The starting design is a 69-residue helical minibinder set against a histidine phosphatase family protein from Mycobacteriales.

Target sequence: MEKVLRVDLVSHGMTEAMRTARFPVDEPLTDAGRRAAAACGRLPAARVLTAPERRAIETAALLGLLGEADDRLRDLDAGAWRGGPLLAVPRGELYTWLTDPKFRGHGGEAVVDVIERTRDWLTDIASEGVPTIAVTHPAVIRAALLVSLDAPPKSFWRIDIPPMCVTRLNYRHDWTLHFRATV

Starting binder sequence: MTRKEELDIIIRVARLYGMNIRMAFDSGYTAEELKEYLEENRDSYSEERYKSLKEEVKELEKEEEEENQ

The predicted pose of the binder on its target:
Amino acid sequence: MEKVLRVDLVSHGMTEAMRTARFPVDEPLTDAGRRAAAACGRLPAARVLTAPERRAIETAALLGLLGEADDRLRDLDAGAWRGGPLLAVPRGELYTWLTDPKFRGHGGEAVVDVIERTRDWLTDIASEGVPTIAVTHPAVIRAALLVSLDAPPKSFWRIDIPPMCVTRLNYRHDWTLHFRATV
Amino acid sequence: MTRKEELDIIIRVARLYGMNIRMAFDSGYTAEELKEYLEENRDSYSEERYKSLKEEVKELEKEEEEENQ
């Protein structure tokens, strides 16, 4: 009987950029973000990968997860918006970003770029067959869900990933999304 | 672009990045506008998140009432 490969994707904790409505920079968690991460229960033993950013590495450490950085798990590159206030971006540009998965007007990555590098990552994870926990960003988790469900890129904006959220994917011949029972 | 459409854009981007919704209030949107937005978009939120956002808007309503007194 073929084994089911389990992959858990964990979103990082709260940062100052989130609290103050700014696009991310390479920054640590807030005190509240650290407390929330430290309060989480342990995850099953697995190979650990992290996004290269401080917020992901710190979240992993607080969860007791020590592992290697994988550049493909990095956040969507917001280009010229990075570090700036949300409200400093013209509304028309924000609207175009929300409606066009190929938008690169900020000079960074489009949503489709993140989807494709996440597809490559999932392909390699499936090929390796090693149970994995990856601490990463909401954008990568959204991309992984789209790839797993064979959903169109426009569905990127229909997925809500809060901080410290665990998304579970299983692989046997295809990727499937698995929900924990809470009741 | 209407004021409601601009608020929708701002809140949608803030949600995707996990940004605090208060920035809309600080930029001049009223608590009533935020409340109306949340009610119109209730189906876009989990029950827990919607409840949390409603409480945040209630605090902003209190701030507005104090400013108007």

The binder's first helix supplies most of the interface. Its I9, I10, R12 and V13 lie along a largely hydrophobic target surface that includes L86, L87, L94, Y95 and L98. Binder L16 nestles against target W97, R142 and W157 and makes a backbone hydrogen bond to R142, while binder Y17 meets target F23, P24 and W97. In the following loop, binder M19 rests on target A21, R22, F23 and L86, and binder N20 shares a backbone hydrogen bond with target M18. Binder M23, in the second helix, touches target A21 and L87, and binder R49, in the fourth, forms a salt bridge with target D160.

All structures here are models, and every statement about binding is a prediction drawn from them rather than a measurement. Edits always refer to binder residues.

The first mutant combines I9L, R12L, M23W and R49K, and is predicted to diminish binding sharply. It cannot be placed reliably on the target, so its contacts are unknown. The edits alter side chains facing target L94, Y95 and L98, put a bulky ring near L87 and shorten the partner of D160, but none can be singled out.

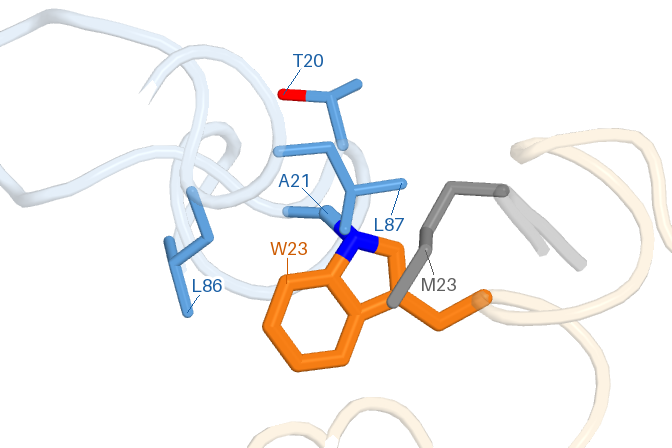
M23W beside target T20, A21, L86 and L87, with the old side chain gray, the new one orange and target residues blue. These views use one predicted model apiece and draw its polar contacts as dashes; some don't hold up in repeat predictions, and the text doesn't count them.

With R15S, L16M and M19K, predicted binding falls steeply, again without a dependable pose. Binder R15 only grazes target D160, whereas L16 and M19 fill largely nonpolar sites. A more flexible chain at 16 or a charge at 19 could each be costly.

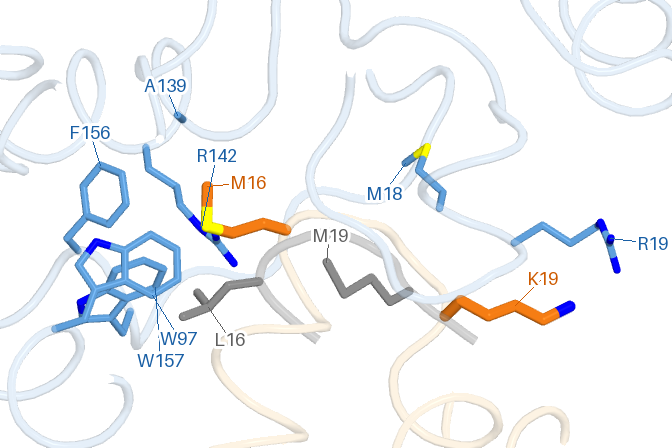
L16M and M19K with target M18, R19, W97, R142 and W157.

N20P alone is predicted to diminish binding greatly. Proline has no backbone NH to donate, and the loop's hydrogen bond to target M18 disappears. Binder L16 also loses its bond to target R142, and binder Y17 leaves target W97. In this sequence, the edit seems to unsettle its neighbors.

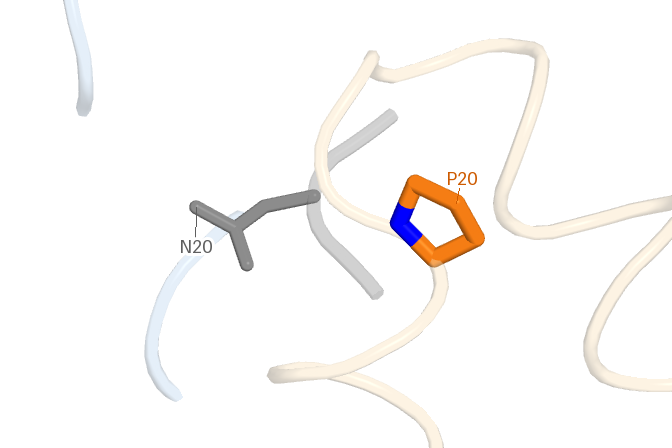
N20P, with the old binder laid onto the new pose and no target residue near enough to draw.

Next come E6R, V13I and A14V, for which the prediction is a large loss of binding and no trustworthy placement. E6R puts a positive charge beside target R91. The other edits add bulk near target L86, where binder V13 is already hemmed in by target F23, L94, W97 and L98. Repulsion and crowding are both plausible.

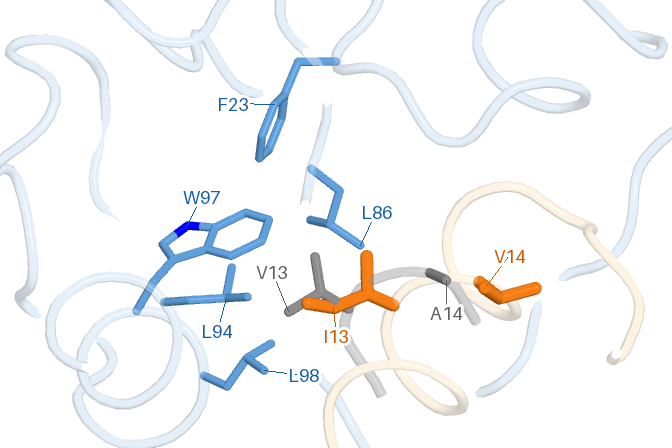
V13I and A14V with target F23, L86, L94, W97 and L98.

The single edit L16V is predicted to diminish binding severely, leaving the pose unresolved. Valine is still hydrophobic, but it is shorter and branches next to the backbone. It probably cannot reach between target W97, R142 and W157 as leucine does.

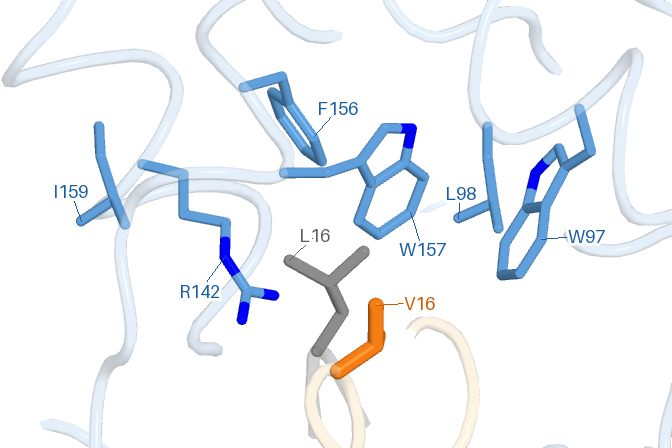
L16V with target W97, L98, R142, F156, W157 and I159.

Together, A14G, N20P, I21F and D26A leave predicted binding essentially unchanged. The binder shifts: its A26 meets target T20 and A21, and its R15 takes over from L16 in making a backbone hydrogen bond to target R142. These gains may offset the contacts lost at positions 14 and 20. The starting sequence remains the best design so far.

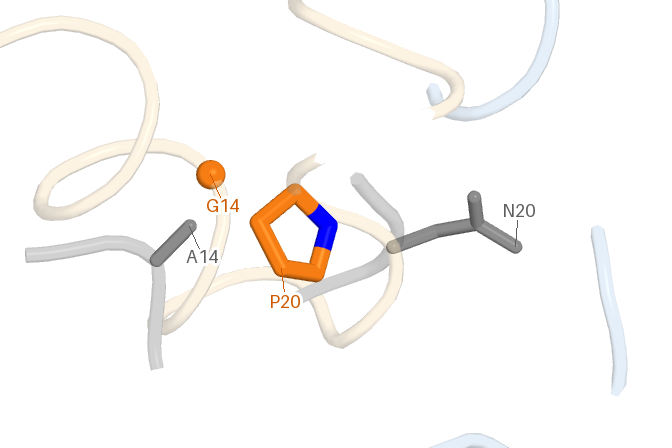
N20P and A14G, with the old binder laid onto the new pose and no target residue within drawing range.

G18N is predicted to boost binding. The loop glycine only brushes target M18, while asparagine lies against target M18, P162 and P163 and hydrogen bonds to the backbone of I161. Its short amide probably gives the loop an extra anchor. Binder L16 also gains target P138, A139 and F156, though it gives up its bond to R142. This mutant becomes the best design so far.

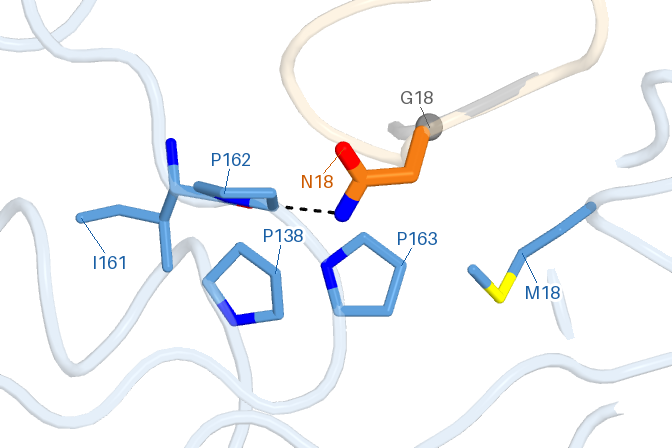
G18N with target M18, P138, I161, P162 and P163.

On that background, L16E brings a steep predicted drop in binding, and no reliable pose emerges. Target R142 might seem a welcoming partner for glutamate, but the site is otherwise lined by W97, P138, A139, F156 and W157. Burying a charge there likely costs more than a salt bridge could repay.

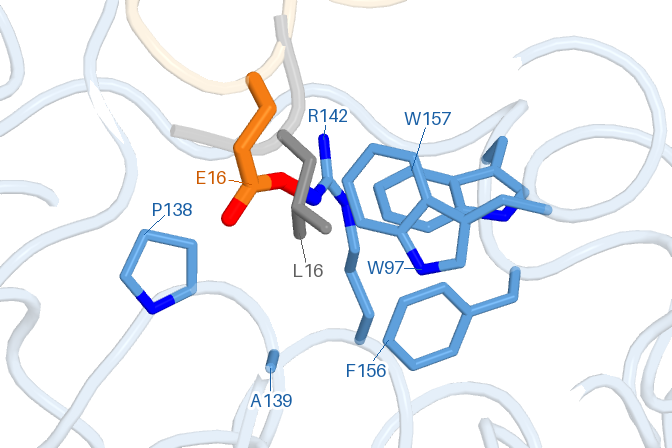
L16E with target W97, P138, A139, R142, F156 and W157.

A mutant carrying I10V, Y17W and N18Q is predicted to diminish binding markedly, with its position on the target uncertain. It trims the side chain facing target L87, enlarges the ring beside target F23 and P24, and lengthens the amide that reaches target I161. Chemically similar replacements can still spoil a fit.

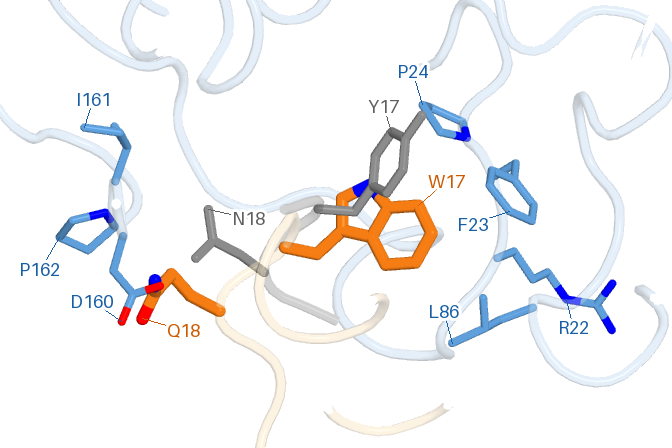
Y17W and N18Q with target R22, F23, P24, L86, I161 and P162.

For R15I, N18K, M19A and R49A, binding is predicted to diminish heavily, and the complex cannot be modeled with confidence. The set removes both arginines near target D160, the amide bonded to target I161 and most of the side chain lying on target A21 and L86. Any of these losses could matter.

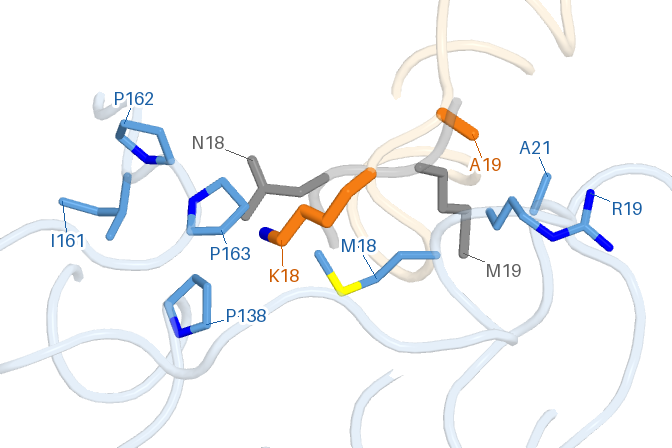
N18K and M19A, laid onto the earlier design's pose, with target M18, R19, A21, I161 and P163.

Combining R15K, N20P and S44K is predicted to boost binding. Binder K15 forms a salt bridge with target D160, which K44 only skims. Binder P20 gives up the backbone bond to target M18 but stays against R19, and binder L16 regains its bond to target R142 while leaving P138, A139 and F156. Proline at 20 evidently depends on context, perhaps here on N18 holding the loop. All three edits enter the best design so far.

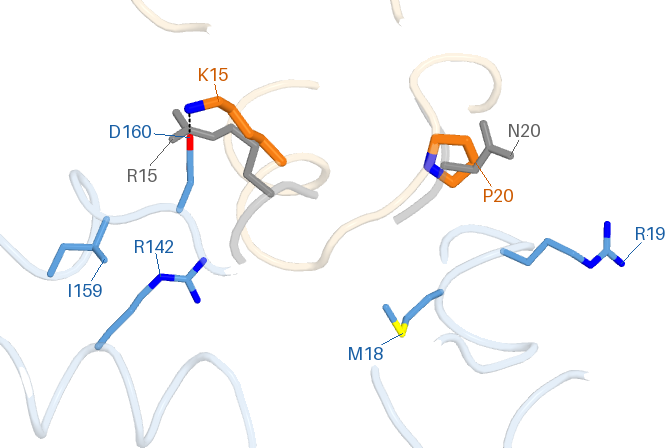
N20P and R15K with target M18, R19, R142, I159 and D160.

M23F, made on its own, is predicted to diminish binding substantially. The phenylalanine keeps methionine's contacts with target A21 and L87 and adds L86, so the contacts do not explain the loss. Touching more of the target is no guarantee of a better prediction.

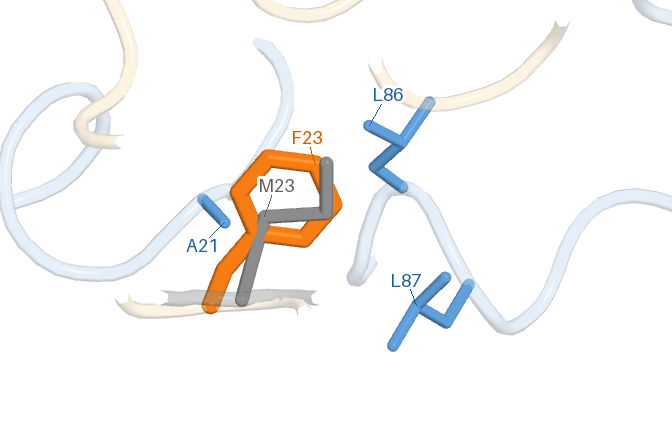
M23F with target A21, L86 and L87.

The outcome for I10L, Y17F and N18G is a large predicted loss of binding, with no credible pose. Y17F removes a hydroxyl near target F23 and P24, and I10L reshapes the contact with target L86, L87 and R91. N18G discards the side chain bonded to target I161, making it a natural suspect, though it is not tested alone here.

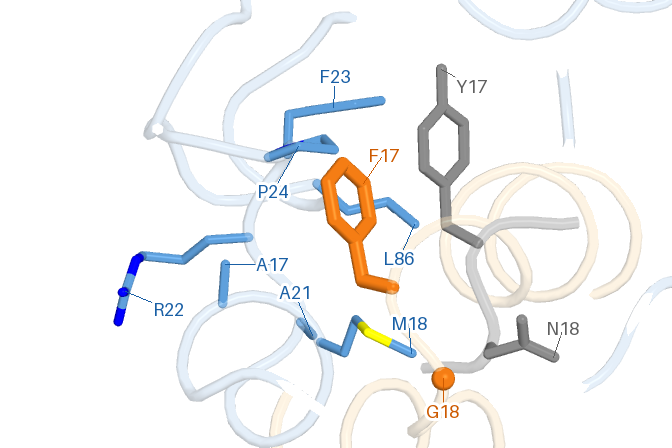
Y17F and N18G, laid onto the earlier design's pose, with target M18, A21, R22, F23 and P24.

Taken together, I10L, I11L, M23F and L53N are predicted to boost binding. Binder L10 keeps isoleucine's partners, and binder F23 touches the same target residues as it does in the single mutant. Binder L11 and N53 make no lasting contact, and R49 replaces K15 in the salt bridge to target D160. Since positions 10 and 23 both meet target L86 and L87, the accompanying edits may help the ring fit, but the credit belongs to the set. All four are carried forward.

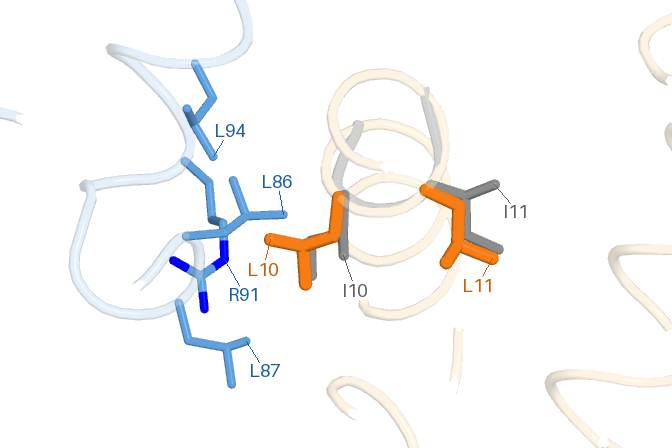
I10L and I11L with target L86, L87, R91 and L94.

A24L, R49S and E67K are predicted to diminish binding. Serine at 49 loses the salt bridge to target D160, although binder K15 picks it up. Binder L24 just reaches target L87 while binder S27 leaves it, and K67 has no stable partner. Lysine at 15 may be an incomplete substitute for R49, but the other edits could contribute.

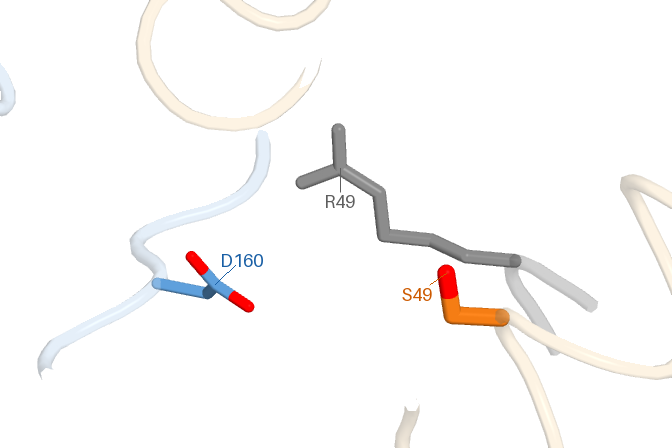
R49S with target D160.

S27A makes no appreciable difference to predicted binding. Both serine and alanine touch target L87 from the second helix, suggesting that the hydroxyl adds little. The edit is not kept.

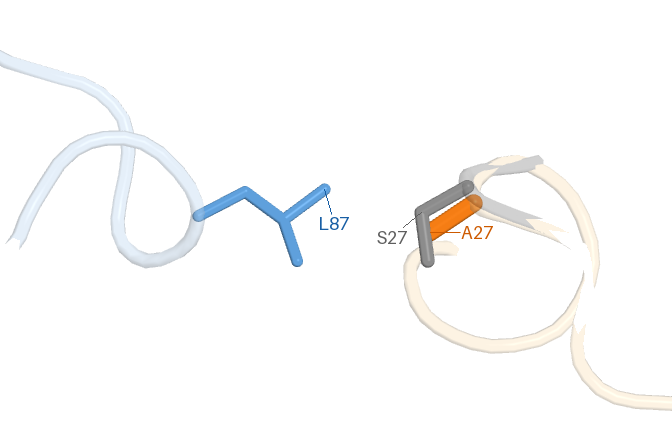
S27A with target L87.

The best design overall carries I10L, I11L, R15K, G18N, N20P, M23F, S44K and L53N. It is predicted to bind far better than the start, and its interface is modeled with confidence.

Final binder sequence: MTRKEELDILLRVAKLYNMPIRFAFDSGYTAEELKEYLEENRDKYSEERYKSNKEEVKELEKEEEEENQ

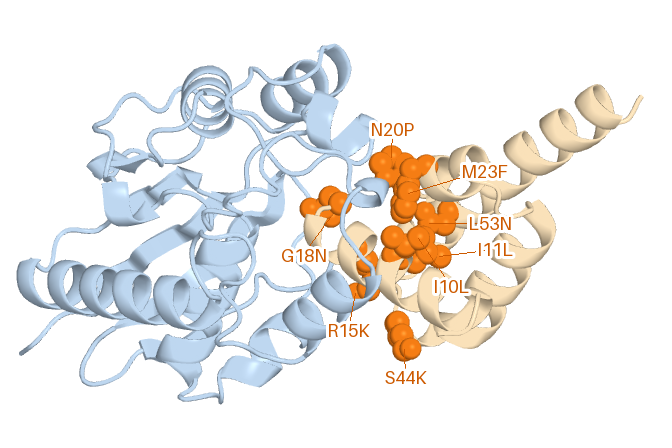
The whole final complex, with the target pale blue, the binder pale orange and side chains that differ from the start as orange spheres.

The predictions favor a binder that lays hydrophobic side chains at positions 9, 10 and 13 along target L86, L87, L94, Y95 and L98, with tyrosine at 17 against target F23, P24 and W97. The clearest preferences, each backed by single edits, are leucine at 16, between target W97, R142 and W157, and asparagine over glycine at 18, reaching the backbone of target I161. The best design also keeps methionine at 19 on target A21 and L86, and a positive charge at target D160, supplied by binder R49. Binder position 27 accepts either serine or alanine.

The predictions argue against shortening or charging position 16. They also disfavor the combinations that add bulk at 13, replace 17 or 19, or remove the asparagine at 18, although those edits are never isolated. Proline at 20 and phenylalanine at 23 are favored only alongside other edits, so each needs judging in the sequence that will carry it.